Client: The target is an HTH lysR-type domain-containing protein from unclassified Candidatus Bathyarchaeota, and the binder is a nanobody, numbered sequentially.

Target: MAGLRAKFKLWLELDDQPLLGEGGYALLRAIDEVGSIMAACRRLELSYRKAMYYLRKLEKRLGRKVVEAHRGGRGGGEARLTADGRALVEAYRAIREALEAALADVAPRVLSGLELQAQAP

Starting nanobody: QVQLVESGGGLVQPGGSLRLSCAASGITLRVIAMGWYRQAPGKQRELVARSYGSGLTDYADSVKGRFTISRDNDKSTVYLQMNSLKPEDTAVYYCNIITKDEEIGTAYQSWGQGTQVTVSS

The two are predicted to dock like this:
């Protein structure tokens, strides 16, 4: 079946509550790549206020800093991930990549053997 | 238009070594993983080794300790060092790459032409 595909969503939980999903991962990756929370928000089309709220909540739940930021001038501040933040992002990435590879191996075989009644458009 | 060019296969005695190379070109999407599969006559293609973008690696149980996957990021090349080769390692070895289109969330596999490895007295 051309066009039939499988996808998944991945999130990490702490104490049975969501902690880091695709959105949070994207934000932390962007901060690490561009070196600025404001610029990362612009790239991702996110509210700076919402992003800061998310980061503070994430850090409170972890009990650890995830982003190191310096107040900046007109171009915004400088920011980078802490060692703990980088470890969290890399853990998410590693799990995500393993799942993506597994899906690429399995989904075509399962879906190509599926007999659905084709419907002409 | 990903193209994978394999090399390094051949005939070798039991206990010998070979080093497979796979050069990738035409990559326009994010690379999830690069690796090697093999297929022996009458058998299904099986994963031998895989290197993820994260640096994580996977190996088939039958090759752990004997095979090592590595890559050269400068040329998008992946290598398989095969030591202590056994007759049951005889197969066609295929290079594989998994990429992902982040905009639509779809992963794709591309395959090389295969290179024959024969372990025989």
């Amino acid at each position: 079946m051309a066009g039939l595909r499988a996808k998944f969503k991945l999130w990490l939980e702490l104490d049975d509550q969501p902690l880091l999903g695709e959105g949070g991962y994207a934000l932390l990756r962007a901060i690490d790549e561009v070196g600025s929370i404001m610029a990362a928000c612009r790239r991702l089309e996110l509210s700076y206020r919402k992003a800061m709220y998310y980061l503070r909540k994430l850090e409170k739940r972890l009990g650890r800093k995830v982003v190191e930021a310096h107040r900046g001038g007109r171009g915004g501040g400088e920011a980078r991930l802490t060692a703990d933040g980088r470890a969290l992002v890399e853990a998410y990435r590693a799990i995500r990549e393993a799942l993506e590879a597994a899906l690429a191996d399995v989904a075509p075989r399962v879906l190509s053997g599926l007999e659905l009644q084709a419907q002409a458009p | 238009q990903v193209q994978l060019v394999e090399s390094g296969g051949g005939l070798v005695q039991p206990g010998g070594s070979l080093r497979l190379s796979c050069a990738a070109s035409g990559i326009t999407l994010r690379v999830i993983a690069m690796g090697w599969y093999r297929q022996a006559p009458g058998k299904q293609r099986e994963l031998v080794a895989r290197s993820y973008g994260s640096g994580l690696t996977d190996y088939a149980d039958s090759v752990k300790g004997r095979f090592t996957i590595s890559r050269d990021n400068d040329k998008s090349t992946v290598y398989l060092q095969m030591n202590s080769l056994k007759p049951e390692d005889t197969a066609v070895y295929y290079c594989n790459i998994i990429t992902k289109d982040e905009e639509i969330g779809t992963a794709y596999q591309s395959w090389g032409q295969g290179t024959q490895v024969t372990v025989s007295s």

Consultant: All structures and binding effects here are computed rather than measured.

Client: The first mutant is T106Q+Q109H. Binder Thr106 rests against target Arg5, while Gln109 touches target Ala104 and hydrogen-bonds to its backbone and to Asp105.

Consultant: The pair is computed to be favorable and becomes the template. Gln106 still meets target Arg5, and His109 keeps the Ala104 contact and Asp105 bond but loses the backbone bond. These contacts don't explain the gain.

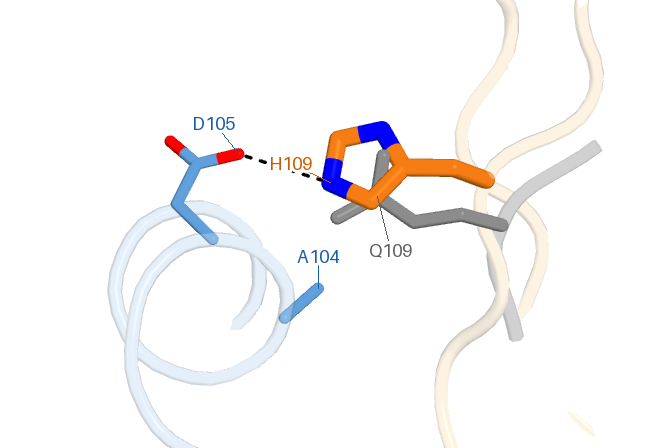
Q109H beside target Ala104 and Asp105, with the old side chain gray, the new one orange and target residues blue. These views use one predicted model apiece and draw its polar contacts as dashes; the text goes by what most predictions agree on, which may be fewer bonds.

Client: What about I32K+G53D? Binder Ile32 lies against target Glu97 and Glu100, and Gly53 makes backbone hydrogen bonds to target Arg93 and Glu97.

Consultant: That is computed to be strongly unfavorable, with no reliable binding pose. Aspartate may be repelled by target Glu97, or lysine may fit poorly.

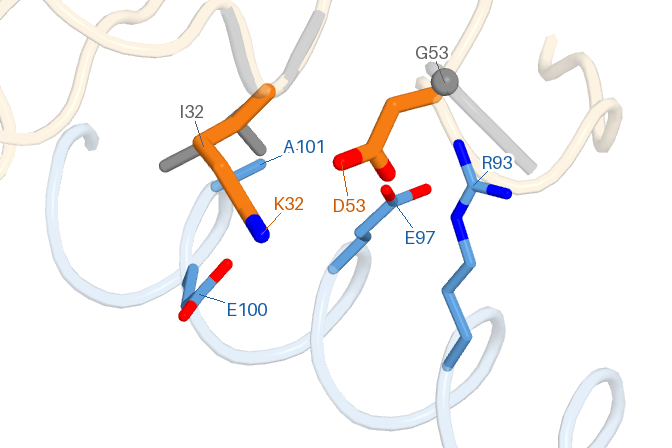
I32K+G53D overlaid on the template's pose, near target Arg93, Glu97 and Glu100.

Client: And G53W+S54W? Beside Gly53 and its backbone bonds, binder Ser54 touches target Arg93 and Ala94 and hydrogen-bonds to Glu97 through both backbone and side chain.

Consultant: This mutant is computed to be unfavorable. The tryptophans cover target Arg93, Ala94, Glu97 and Ala98, but only Trp53 bonds to Glu97. Added bulk apparently cannot replace the original hydrogen bonds.

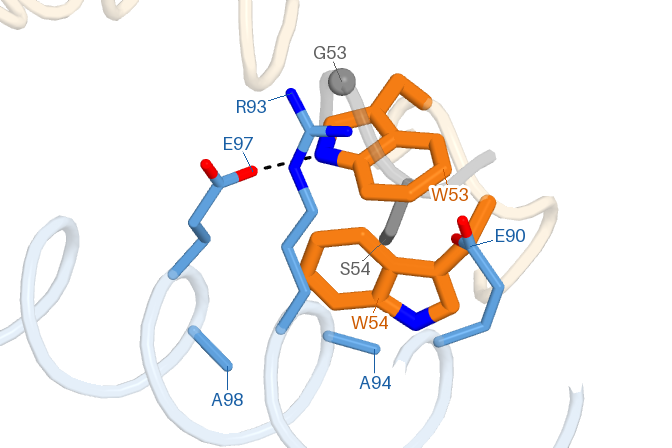
G53W+S54W with target Arg93, Ala94, Glu97 and Ala98.

Client: Next is D101N+A107P. Binder Asp101 has no lasting contact, and Ala107 only grazes target Glu100 and Ala104.

Consultant: These are computed to be favorable, and both join the template. Pro107 nestles against target Glu100, Leu103 and Ala104, and its ring may also stiffen CDR3. Asn101 makes no steady contact, though removing a negative charge near an acidic helix could contribute.

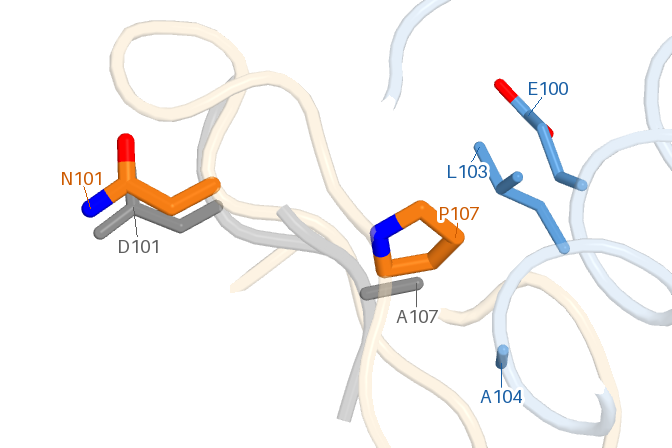
A107P+D101N with target Glu100, Leu103 and Ala104.

Client: How does G53S+I104T fare? Binder Gly53 bonds to target Arg93 and Glu97, and Ile104 leans on target Arg5.

Consultant: It is computed to be about neutral, so the template stays. Ser53 only brushes its two neighbors, while Thr104 gains a backbone bond to target Lys7. Loss and gain may cancel.

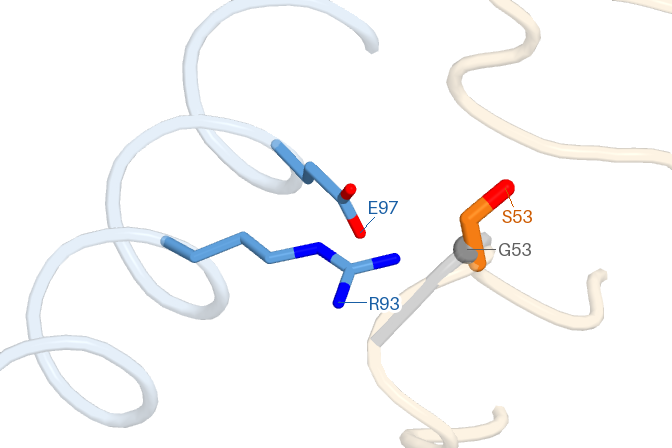
G53S beside target Arg93 and Glu97.

Client: Consider K100Y+P107A+H109Q. Binder Lys100 forms a salt bridge with target Glu100, Pro107 contacts target Glu100, Leu103 and Ala104, and His109 touches Ala104 and bonds to Asp105.

Consultant: Together they are computed to be unfavorable. Tyr100 hydrogen-bonds to target Arg96 and Glu100, but Ala107 hardly reaches the helix, and Gln109 trades the Asp105 bond for one to the Ala104 backbone. Losing the proline's packing is one plausible cost.

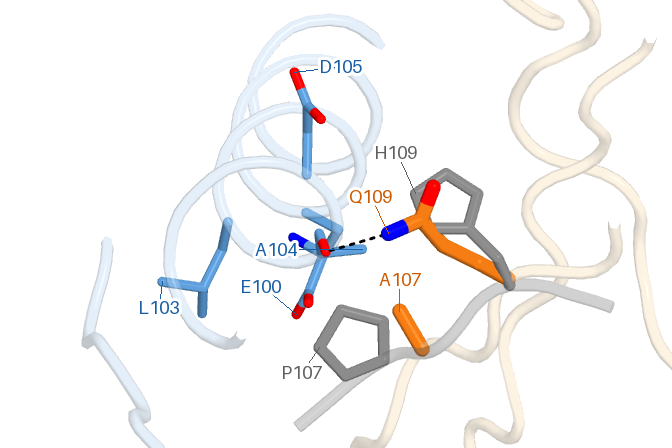
H109Q+P107A with target Glu100, Leu103, Ala104 and Asp105.

Client: What happens with Y52R+P107I? Binder Tyr52 lies across target Glu97, Ala98 and Ala101, and Pro107 sits against target Glu100, Leu103 and Ala104.

Consultant: The effect is computed to be strongly unfavorable, and no dependable complex emerges. A flexible, charged arginine probably covers the two alanines less well than an aromatic ring, and the proline is gone too.

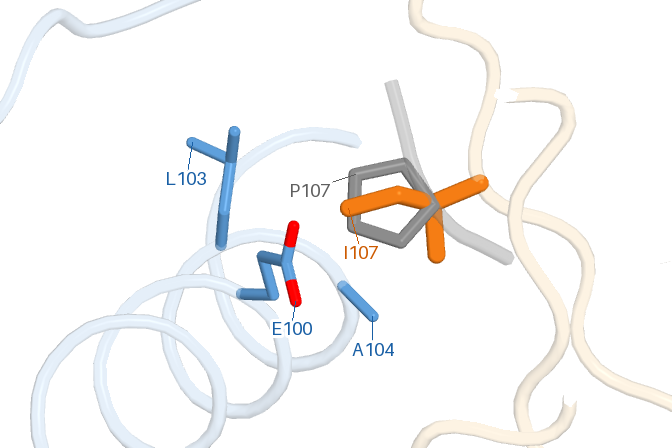
P107I overlaid on the template's pose, near target Glu100, Leu103 and Ala104.

Client: And I32V+S54L? Binder Ile32 touches target Glu97 and Glu100; Ser54 touches target Ala94 and bonds to Glu97.

Consultant: This pair is computed to be strongly unfavorable, leaving the binding position uncertain. Leucine has no hydroxyl to offer target Glu97, which may matter, though the valine's share is unknown.

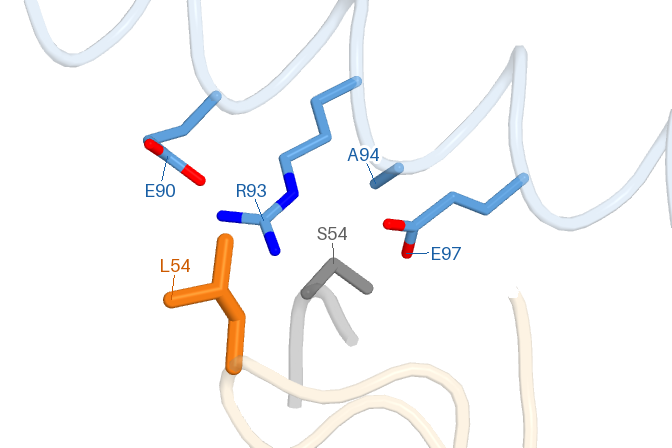
S54L overlaid on the template's pose, near target Arg93, Ala94 and Glu97.

Client: Then S54W+Q106Y. Binder Ser54 bonds to target Glu97, while Gln106 rests on target Arg5 and hydrogen-bonds to the Ala6 backbone.

Consultant: The combination is computed to be strongly unfavorable, without a convincing pose. Large rings replace two polar side chains and may disrupt their hydrogen bonds.

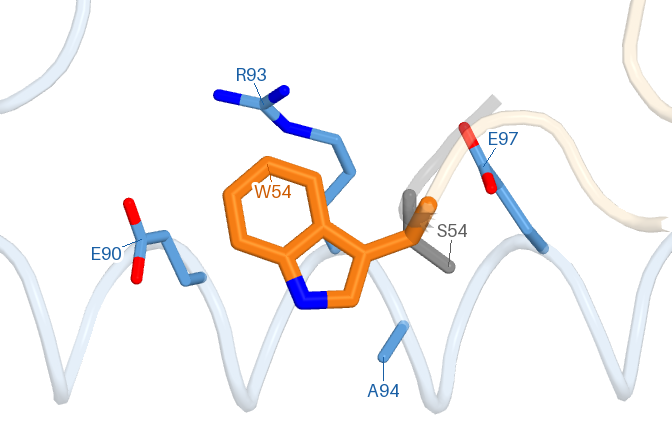
S54W with target Arg93, Ala94 and Glu97.

Client: What of R50K+I98Y? Binder Arg50 and Ile98 both touch target Ala101, and Arg50 forms a salt bridge with target Asp105.

Consultant: It is computed to be strongly unfavorable, and the nanobody finds no clear placement. Lysine keeps the charge but lacks arginine's reach and forked hydrogen bonding, while tyrosine may crowd target Ala101.

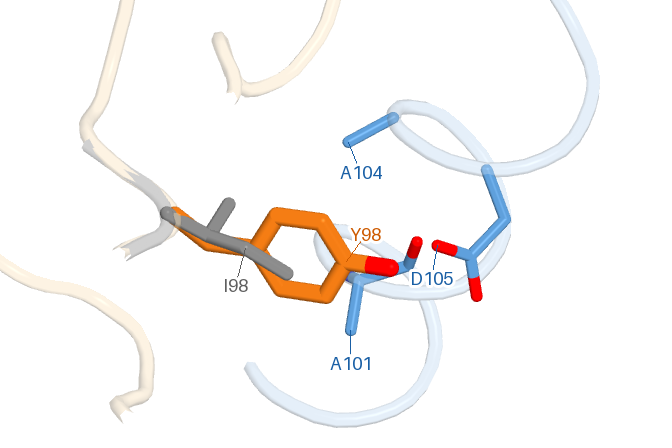
I98Y overlaid on the template's pose, near target Ala101, Ala104 and Asp105.

Client: Now L29G+K100Y. Binder Leu29 makes no steady contact, and Lys100 lies against target Glu100 in a salt bridge.

Consultant: This mutant is computed to be favorable and becomes the template. Gly29 has no regular partner, Tyr100 just skims target Glu100, and binder Ile104 gains a backbone bond to target Arg5. The salt bridge seems dispensable, but the contacts leave the gain largely unexplained.

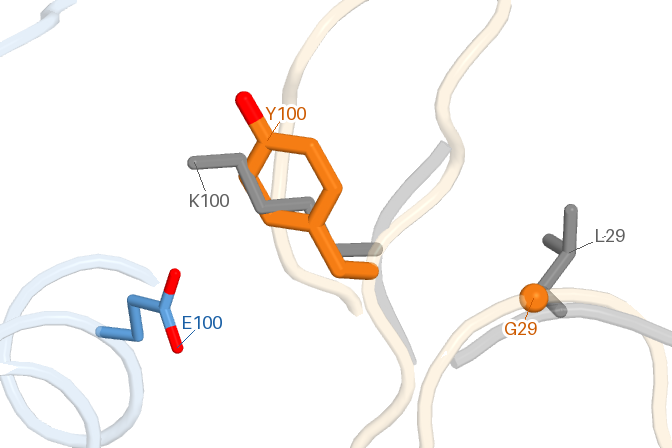
K100Y+L29G with target Glu100.

Client: How about R50V+I104V? Binder Arg50 touches target Ala101 and pairs with Asp105, and Ile104 bonds through its backbone to target Arg5.

Consultant: These are computed to be strongly unfavorable. Val104 keeps the backbone bond, but Val50 loses contact with the target. Binder Tyr37 also loses its bond to target Asp105, and Gln106 its bond to target Ala6. The missing arginine is the likelier cause.

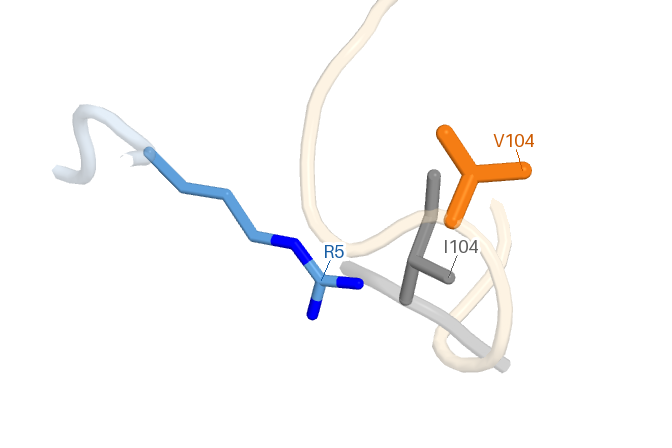
I104V beside target Arg5.

Client: And Y52W+S54G? Binder Tyr52 covers target Glu97, Ala98 and Ala101; Ser54 touches target Ala94 and bonds to Glu97.

Consultant: The result is computed to be strongly unfavorable. Trp52 covers the same residues, but Gly54 keeps only the backbone bond. The nanobody shifts, losing the links from its Tyr37 and Arg50 to target Asp105 and from Gln106 to target Ala6. The larger ring or the missing hydroxyl could be responsible.

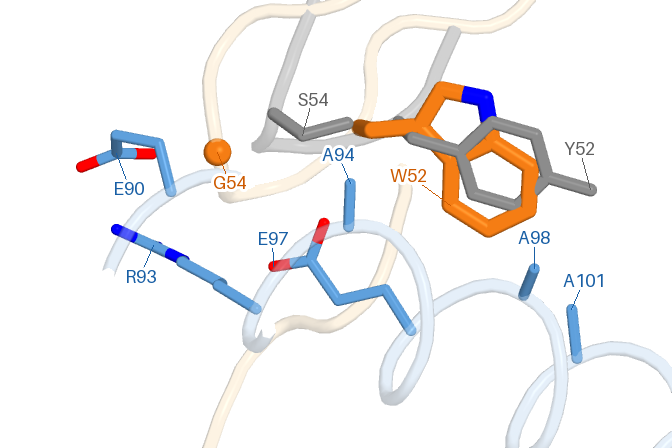
Y52W+S54G with target Ala94, Glu97, Ala98 and Ala101.

Client: Take G53Y+Q106Y. Binder Gly53 bonds to target Arg93 and Glu97, and Gln106 meets target Arg5 and the Ala6 backbone.

Consultant: That is computed to be strongly unfavorable, with no trustworthy pose. Tyrosine may obstruct the close backbone approach at binder position 53, or lose the glutamine's bond at 106.

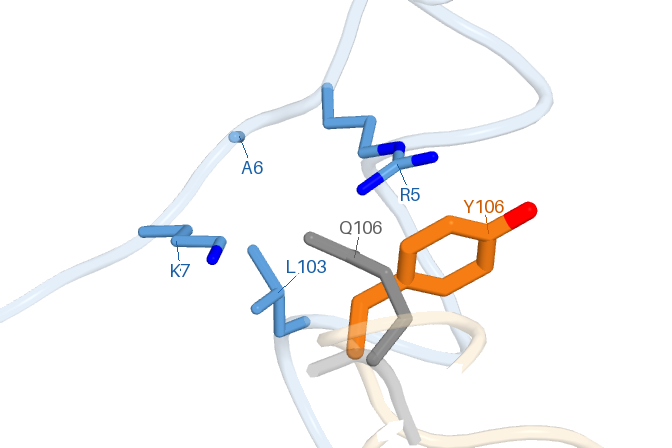
Q106Y overlaid on the template's pose, near target Arg5, Ala6 and Lys7.

Client: What about I32T+D58E+I104T? Binder Ile32 touches target Glu97 and Glu100, Asp58 has no lasting contact, and Ile104 makes a backbone bond to target Arg5.

Consultant: The trio is computed to be favorable and enters the template. Thr32 still touches target Glu97 and now hydrogen-bonds to Glu100, against which binder Tyr100 also settles. Glu58 makes no steady contact, and Thr104 only brushes target Arg5 and Lys7. A hydroxyl among the glutamates is the likeliest benefit, though it is not tried alone.

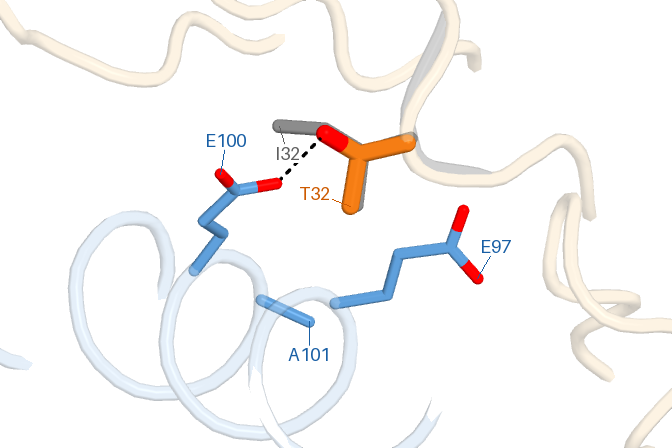
I32T with target Glu97, Glu100 and Ala101.

Client: And Y100S+P107I? Binder Tyr100 and Pro107 both rest on target Glu100, with the proline also reaching Leu103 and Ala104.

Consultant: This pair is computed to be unfavorable. Ser100 hydrogen-bonds to target Glu100, but Ile107 loses Leu103 and Ala104, and binder Gln106 loses its bond to target Ala6. New backbone bonds elsewhere apparently don't make up for the reduced packing.

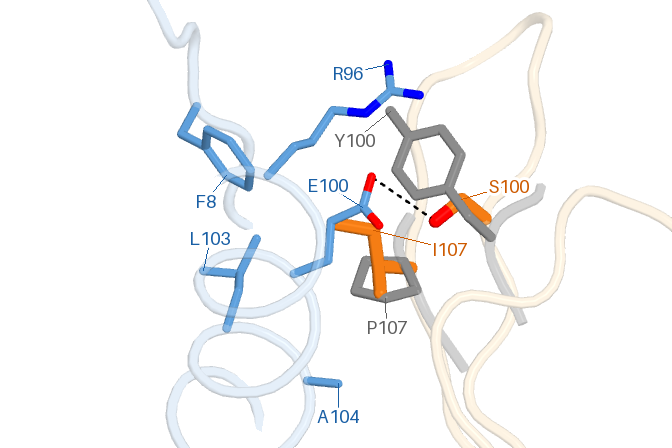
P107I+Y100S with target Glu100, Leu103 and Ala104.

Client: How does T32L+T104E+P107A do? Binder Thr32 touches target Glu97 and bonds to Glu100, Thr104 grazes target Arg5 and Lys7, and Pro107 contacts target Glu100, Leu103 and Ala104.

Consultant: It is computed to be strongly unfavorable. Glu104 gains a salt bridge to target Arg5 and a backbone bond to Lys7. However, Leu32 only leans on target Glu100, binder Arg30 loses its bridge to that glutamate, and Ala107 scarcely touches the helix. Those losses probably outweigh the gains.

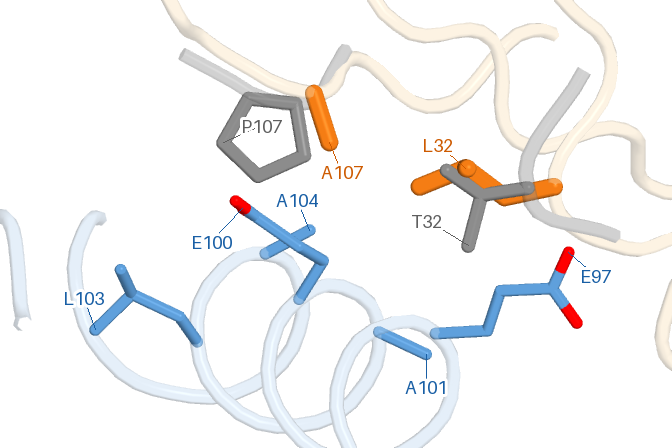
T32L+P107A with target Glu97, Glu100, Leu103 and Ala104.

Client: And Y52F+S54R? Binder Tyr52 spans target Glu97, Ala98 and Ala101, while Ser54 touches Ala94 and bonds to Glu97.

Consultant: This mutant is computed to be strongly unfavorable, with no settled pose. Phenylalanine keeps the ring, so suspicion falls more on the long arginine near target Arg93, although the lost tyrosine hydroxyl could matter.

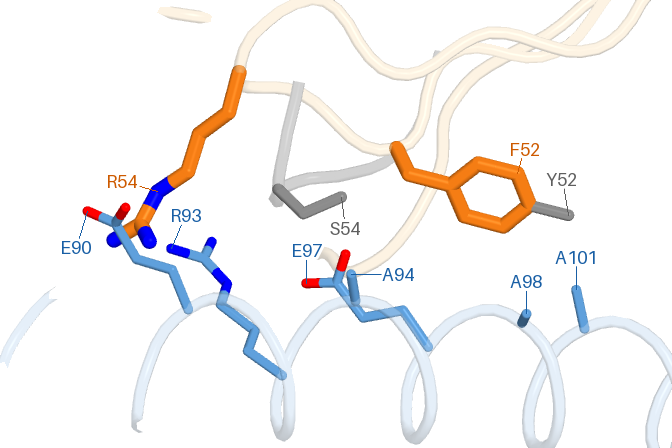
S54R+Y52F overlaid on the template's pose, near target Arg93, Glu97, Ala98 and Ala101.

Client: Which design comes out best?

Consultant: The template carrying L29G+I32T+D58E+K100Y+D101N+I104T+T106Q+A107P+Q109H. It is predicted to bind far better than the start, and its modelled interface is confident.

Best design: QVQLVESGGGLVQPGGSLRLSCAASGITGRVTAMGWYRQAPGKQRELVARSYGSGLTEYADSVKGRFTISRDNDKSTVYLQMNSLKPEDTAVYYCNIITYNEETGQPYHSWGQGTQVTVSS

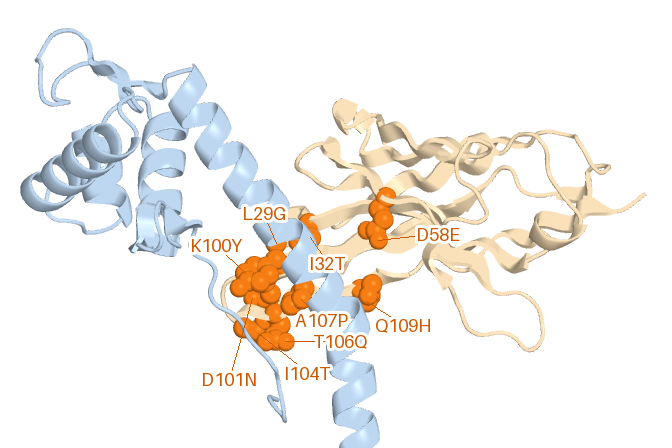
The whole final complex, with the target pale blue, the binder pale orange and side chains that differ from the start as orange spheres.

Client: So what does this target want from a binder?

Consultant: The predictions favor hydrogen bonds to the acidic residues of the target helix from Arg93 to Asp105, with close packing over its alanines. Since the changes come in groups, individual preferences are inferences.

Target Glu97 suits small binder residues, with Gly53 offering its backbone and Ser54 both backbone and hydroxyl. Target Glu100 takes a hydrogen bond from binder Thr32, a salt bridge from Arg30 and packing from Tyr100. Target Asp105 is held by binder Arg50, Tyr37 and His109.

For packing, the predictions favor binder Tyr52 over target Ala98 and Ala101, binder Ile98 against Ala101, and binder Pro107 against target Leu103 and Ala104. Binder Gln106 adds contacts with the target loop at Arg5 and Ala6.

They argue against bulky or charged side chains at binder positions 53 and 54, tyrosine at 106, and replacing Arg50, Tyr52, Ser54 or Pro107. Binder position 104 appears more tolerant, but a new salt bridge there does not seem to repay lost contacts along the helix.